# Nanobody mutations against a Clostridium PHP domain

The target is a PHP domain-containing protein from Clostridium sp.

Target sequence: MLMKGDFHMHSTCSDGNLSPTELVRYAKKRKVDIISLTDHNNCDGLDEAINEGKRSDIVVIPGVELSTKYKENRVHILGYFKDDSY

Starting nanobody, numbered sequentially along the chain: QVQLVESGGGLVQAGGSLRLSCAASGYTDSILLMGWFRQAPGKEREGVAAMTEYNGRRLYADSVKGRFTISRDKGKNTVYLQMDSLKPEDTATYYCAAAVPYSDYDPFTHWGQGTQVTVSS

Structure prediction before any mutation:
């Protein structure tokens, strides 16, 4: 049934263990309908993930996790794009 | 906060049509997608249709494909569910839902109060 999602995923484009393609295929195998690839500080995997989402019938929302450190504190911000301007 | 208000439910004969509306207000810039769920008495709530803010991608449950159409009015933060060829099995309370990105497992974190759809044979 529809409407399972994961909006915080990392690929080999940052510190994840699966390529963007593999992440999408894994979501399909696990019957997740909607994902967002949010690699640290880059958008390098987004086109690959979105294209595989079309092939695998998985909705992929382009995203990014901006990671920074201010003094001794880590700051993480999740961003999601509403178009292809990434 | 995001608030969702459904309208358009009612009683209709089998084979008829209804159009549901859901208006979103509040901090709507955070919404990643909006969708429709339904729940019949004694049954689990099930996803019916969803539409993303990114590129307008649409998802449908198999039981409604070809009969229901989700659409949006981007200027009004409103989504619609056009329900055609209605069957008694479509009788349920229909809920609008919005996904906002601070949930790891259940993407739909905001819900309307529901609108009743009753399909008589």
């Amino acid at each position: 049934m529809l409407m399972k999602g994961d909006f915080h995923m990392h690929s080999t484009c940052s510190d994840g263990n699966l390529s963007p393609t593999e992440l999408v295929r894994y979501a399909k195998k696990r019957k997740v309908d909607i994902i967002s690839l949010t690699d640290h500080n880059n958008c390098d995997g987004l086109d690959e993930a979105i294209n595989e989402g079309k092939r695998s019938d998985i909705v992929v929302i382009p995203g990014v996790e901006l990671s920074t450190k201010y003094k001794e504190n880590r700051v993480h911000i999740l961003g999601y794009f509403k178009d292809d301007s990434y | 906060q995001v608030q969702l208000v459904e309208s358009g439910g009612g009683l209709v004969q089998a084979g008829g049509s209804l159009r549901l509306s859901c208006a979103a207000s509040g901090y709507t810039d955070s919404i990643l997608l909006m969708g429709w769920f339904r729940q019949a008495p004694g049954k689990e709530r099930e996803g019916v249709a969803a539409m993303t803010e990114y590129n307008g991608r649409r998802l449908y449950a198999d039981s409604v494909k070809g009969r229901f159409t989700i659409s949006r009015d981007k200027g009004k933060n409103t989504v619609y569910l056009q329900m055609d060829s209605l069957k008694p099995e479509d009788t349920a309370t229909y809920y609008c839902a919005a996904a906002v990105p601070y949930s790891d497992y259940d993407p739909f974190t905001h819900w309307g109060q529901g609108t009743q759809v009753t399909v008589s044979s």

All structures and mutation effects here are computed predictions, not measurements.

## Round 1: P101E

Problem: Does P101E enhance predicted binding?

Solution: No, predicted binding is diminished. In the binder's CDR3, glutamate rests against target Tyr80 as proline did, but binder Tyr54 loses its hydrogen bond to target Asp84. Proline's rigid, nonpolar ring may suit this aromatic neighbour better than a flexible acid. The starting design remains the incumbent.

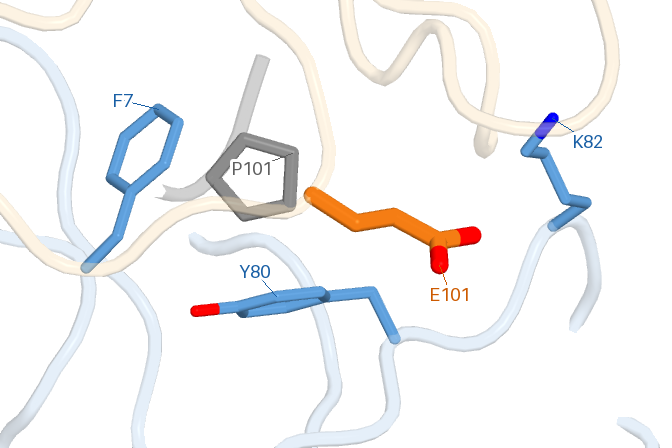
P101E near target Phe7, Tyr80 and Lys82, with the old side chain gray, the new one orange and target residues blue. In every panel, a dashed line is a polar contact in that particular model; the discussion ignores those that don't recur across predictions.

## Round 2: L33V

Problem: My budget covers only mutations predicted to improve binding. Does L33V qualify?

Solution: It qualifies; predicted binding goes up, and Val33 joins the incumbent. In CDR1, leucine touched target Phe7 and Ile34, whereas valine touches only Ile34. Binder Asn55 gains a backbone hydrogen bond with target Lys82, though other contacts lapse. The smaller side chain may let the loops settle more comfortably.

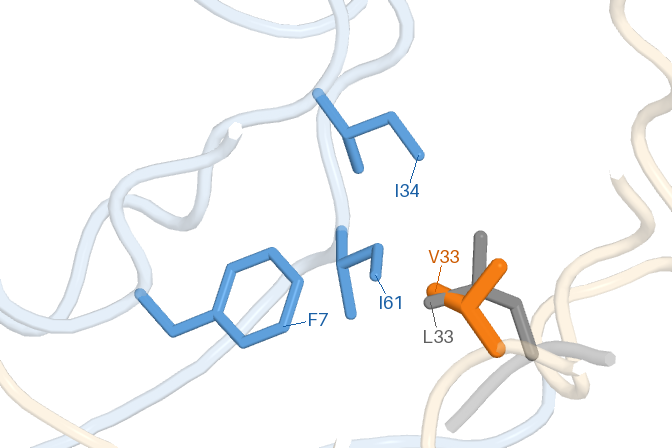
L33V beside target Phe7, Ile34 and Ile61.

## Round 3: R57Q

Problem: If R57Q were made, would predicted binding suffer?

Solution: Yes, it is expected to suffer, so arginine stays. This CDR2 glutamine keeps the contact with target Val59 and adds a hydrogen bond to the target's Ile58 backbone. However, binder Tyr54 and Asn55 lose hydrogen bonds to target Asp84 and Lys82, which may outweigh the gains.

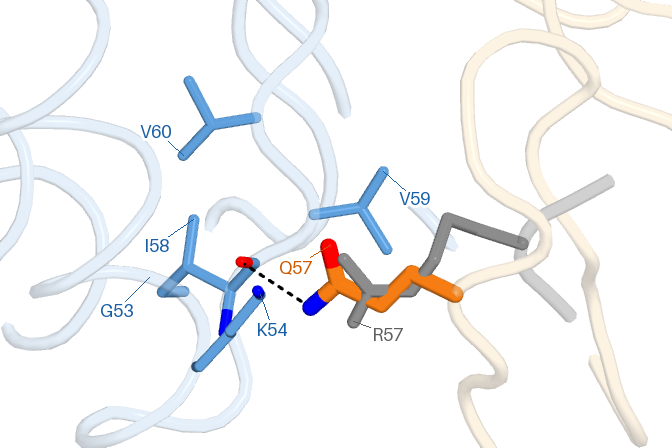
R57Q among target Gly53, Lys54, Ile58, Val59 and Val60.

## Round 4: Y54R/L59I/Y102P

Problem: Y54R/L59I/Y102P would impair predicted recognition of the target. True?

Solution: True, predicted recognition is severely impaired, and the incumbent stands. In CDR2, Arg54 replaces tyrosine's hydrogen bond to target Asp84 with a salt bridge but loses target Ile61, while Ile59 adds target Met3. CDR3 position 102 hardly meets the target either way. Losing an aromatic ring or constraining the loop with proline could be responsible, but neither is isolated.

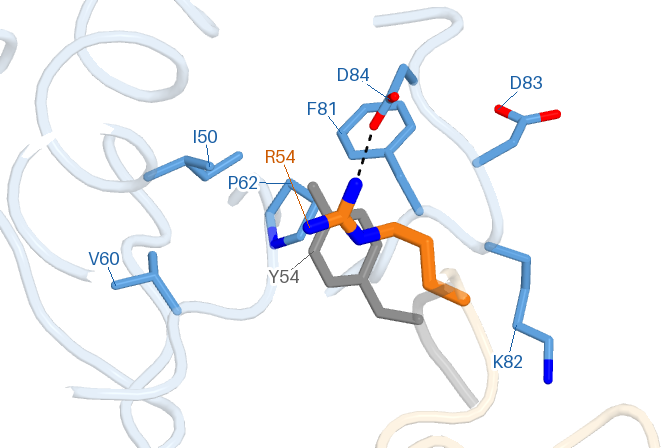
Y54R near target Pro62, Lys82, Asp83 and Asp84.

## Round 5: V100T

Problem: Is predicted binding lower or higher after V100T?

Solution: Lower, so the mutation is dropped. Valine and threonine are similar in shape, and both only graze target Phe7 from CDR3. Binder Asn55 loses its backbone bond to target Lys82 while CDR1 gains bonds to that residue. These contacts do not clearly explain the decline.

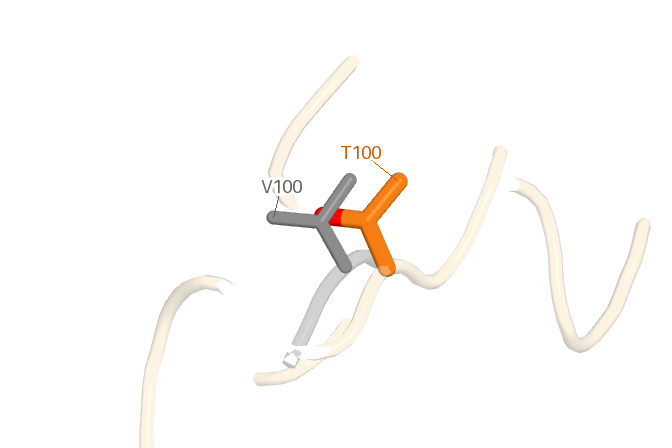
V100T, with no target residue close enough to be drawn.

## Round 6: T52S/Y54F/V100T

Problem: Is predicted binding enhanced by T52S/Y54F/V100T?

Solution: Yes, it is predicted to be enhanced, and all three enter the incumbent. Phe54 gives up the hydrogen bond to target Asp84 and the Ile61 contact but adds target Ile50, Lys82 and Tyr86. Ser52 in CDR2 and Thr100 touch the target only lightly, while binder Val33 now reaches target Ile61. Better nonpolar packing is plausible, but no single mutation can take the credit.

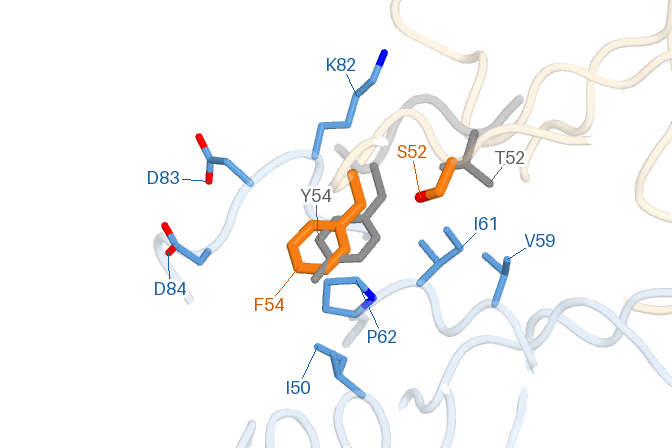
Y54F and T52S near target Ile50, Val59, Ile61, Pro62, Lys82 and Asp84.

## Round 7: Y105W

Problem: I can afford only predicted improvements in binding. Does Y105W qualify?

Solution: It doesn't; predicted binding is flat, and tyrosine stays. Where tyrosine merely brushed target Gly5, this CDR3 tryptophan forms a backbone hydrogen bond and leans on target Lys4 and Val32. But binder Asp104 nears the like-charged target Asp6, and binder Val33 and Ala99 lose nonpolar contacts. Gains and losses may cancel.

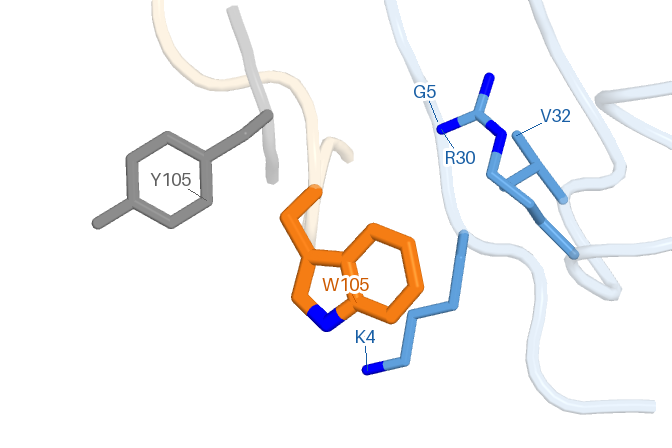
Y105W beside target Lys4, Gly5, Arg30 and Val32.

## Round 8: A99M

Problem: Would predicted binding suffer with A99M?

Solution: Yes, it is expected to suffer, so alanine is kept. From CDR3, methionine reaches target Ile61 as well as Phe7, but binder Leu32 loses Phe7 and binder Val33 loses Ile61. The longer side chain seems to displace its neighbours from an already occupied hydrophobic patch.

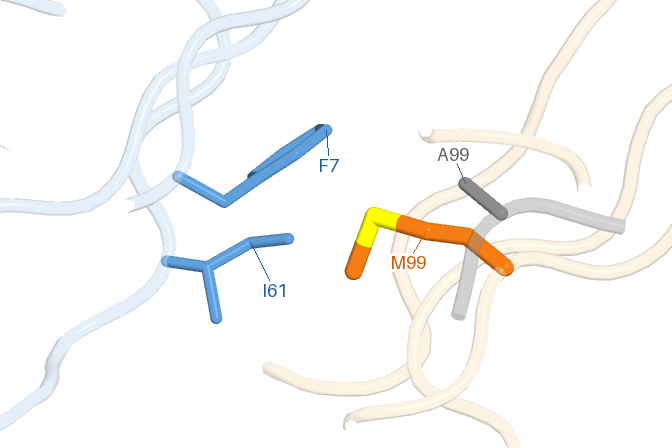
A99M next to target Phe7 and Ile61.

## Round 9: F54W

Problem: F54W would impair predicted recognition. True?

Solution: True, predicted recognition is impaired, and Phe54 remains. Tryptophan keeps most of phenylalanine's partners, exchanging contact with target Asp84 for a hydrogen bond to the target's Asp83 backbone. Binder Asp104, however, loses its backbone bond with target Phe7, and binder Val33 and Ala99 lose packing. The larger ring may shift the whole nanobody.

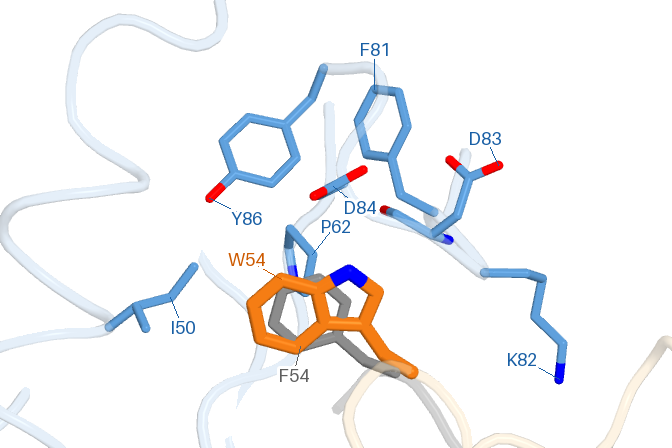
F54W among target Ile50, Pro62, Lys82, Asp83, Asp84 and Tyr86.

## Round 10: D104H

Problem: Does D104H leave predicted binding lower or higher?

Solution: Higher, and His104 joins the incumbent. This CDR3 position keeps its backbone hydrogen bond with target Phe7. Aspartate also hydrogen-bonded to target His8, whereas histidine lies against Phe7, His8 and Leu78. A largely neutral ring probably suits this aromatic and aliphatic surface better than a carboxylate.

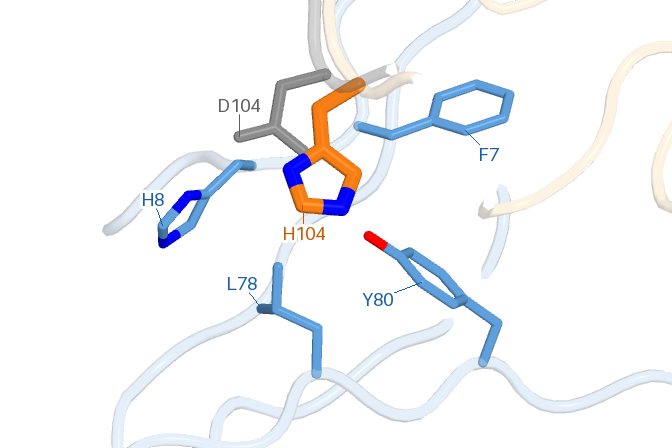
D104H beside target Phe7, His8, Leu78 and Tyr80.

## Round 11: V33W

Problem: Does V33W enhance predicted binding?

Solution: No, predicted binding is greatly diminished, and valine stays. Valine nestles against target Ile34 and Ile61, but with tryptophan the complex cannot be placed reliably, so its contacts are unknown. Since valine also outdid leucine, limited space is a reasonable inference.

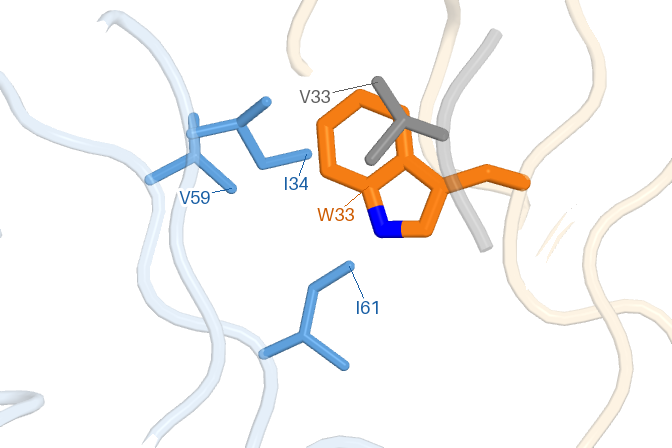
V33W near target Ile34, Val59 and Ile61.

## Round 12: L59V/Y105Q/P107S

Problem: With funds only for predicted gains in binding, does L59V/Y105Q/P107S qualify?

Solution: It doesn't; predicted binding drops sharply, and the incumbent stands. Val59 gains target Met3 but loses Asp33 and Asp57, Gln105 loses target Asp6, and Ser107 gives up proline's CDR3 contacts with target Gly5 and Phe7. Binder Arg57 and His104 also lose hydrogen bonds to the target backbone. Proline's packing and rigidity may matter, though the three effects cannot be separated.

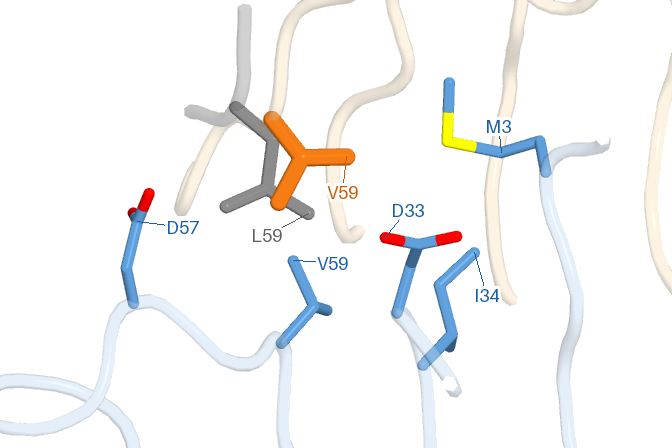
L59V among target Met3, Asp33, Ile34, Asp57 and Val59.

## Round 13: R57Q

Problem: If R57Q were made in the present incumbent, would predicted binding suffer?

Solution: No, it is expected to improve, and Gln57 is adopted. Glutamine sacrifices arginine's salt bridge with target Asp57, keeps the hydrogen bonds to the target's Gly53 and Ile58 backbones, and adds packing on target Lys54 and Val59. The reversal from round 3 suggests that context matters: Tyr54's hydrogen bond, for example, is no longer there to lose.

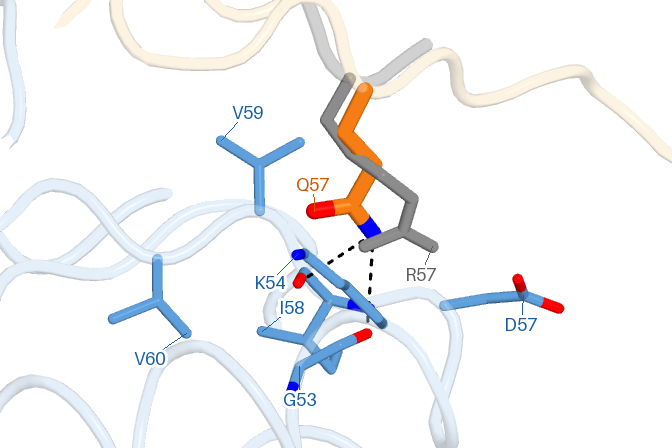
R57Q near target Gly53, Lys54, Asp57, Ile58 and Val59.

## Round 14: A50I

Problem: A50I would impair predicted recognition. True?

Solution: True, predicted recognition is impaired, so alanine stays. In CDR2, isoleucine adds target Ile34 to alanine's contact with Met3, yet binder Val33, Ser52 and Leu59 lose target Ile61, Val59 and Asp33, respectively. The extra bulk may prop the surfaces apart.

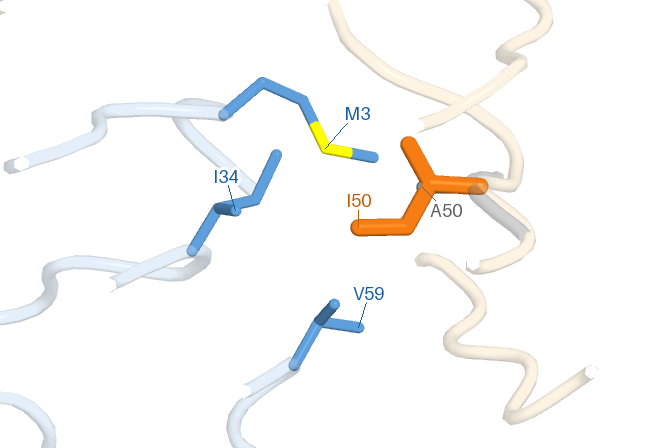
A50I beside target Met3, Ile34 and Val59.

## Round 15: Y105A

Problem: Is predicted binding lower or higher after Y105A?

Solution: Neither; it is essentially the same, and tyrosine is retained. Alanine gives up packing on target Asp6 and His8 and only skims Gly5. Tryptophan was also neutral, so this side chain appears to contribute little.

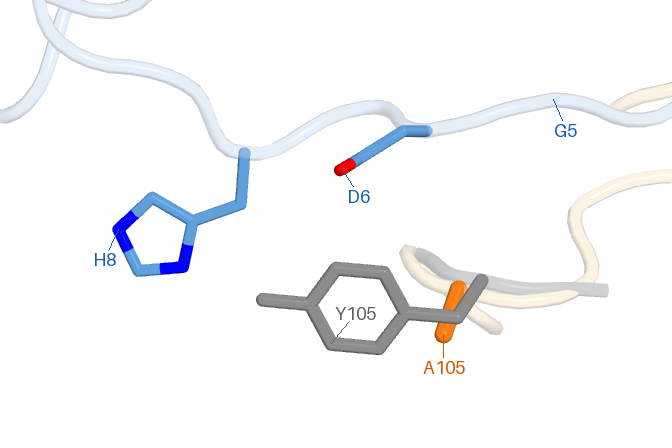
Y105A near target Gly5, Asp6 and His8.

## Round 16: F54Y

Problem: Is predicted binding enhanced by F54Y?

Solution: No, it is predicted to be essentially unaltered, and Phe54 stays. Tyrosine keeps the same packing and adds hydrogen bonds to target Asp84 and Tyr86. These may only repay the cost of taking its hydroxyl out of water.

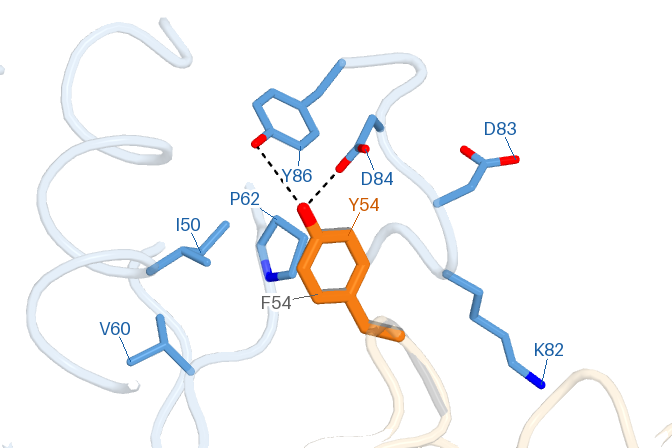
F54Y among target Ile50, Pro62, Lys82, Asp83, Asp84 and Tyr86.

## What the target wants from a binder

The best design carries L33V/T52S/Y54F/R57Q/V100T/D104H. It has a confidently modelled interface and is predicted to bind far better than the starting nanobody.

Final sequence: QVQLVESGGGLVQAGGSLRLSCAASGYTDSILVMGWFRQAPGKEREGVAAMSEFNGQRLYADSVKGRFTISRDKGKNTVYLQMDSLKPEDTATYYCAAATPYSHYDPFTHWGQGTQVTVSS

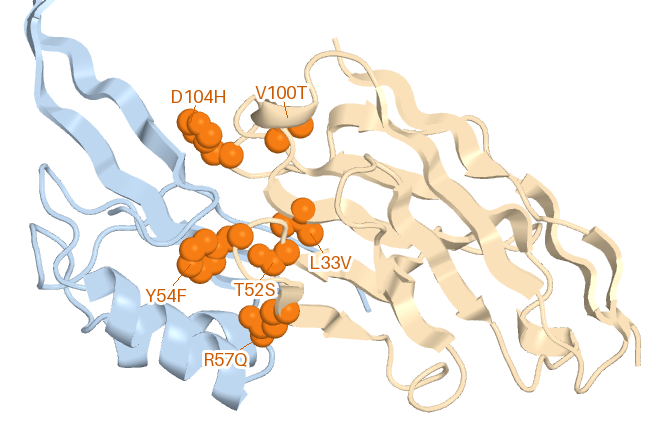
The final complex, with the target pale blue, the binder pale orange and side chains that differ from the start as orange spheres.

The predictions favor compact nonpolar side chains against the target's Met3, Phe7, Ile34 and Ile61. Binder Val33, Ala50 and Ala99 fill that role, supported by Leu32, Phe37, Pro107 and Phe108, while Pro101 covers target Tyr80.

Around this core, they favor phenylalanine or tyrosine at binder position 54, against target Ile50, Pro62 and Lys82, and histidine at 104, against target Phe7, His8 and Leu78. Glutamine at 57, bonding to the target backbone, is preferred only in the later background. Position 105 tolerates both small and large side chains.

They disfavor extra bulk at binder positions 33, 50 and 99, tryptophan at 54, and acids at 101 and 104. An added contact or hydrogen bond is no guarantee of a predicted gain, especially when neighbouring residues lose theirs.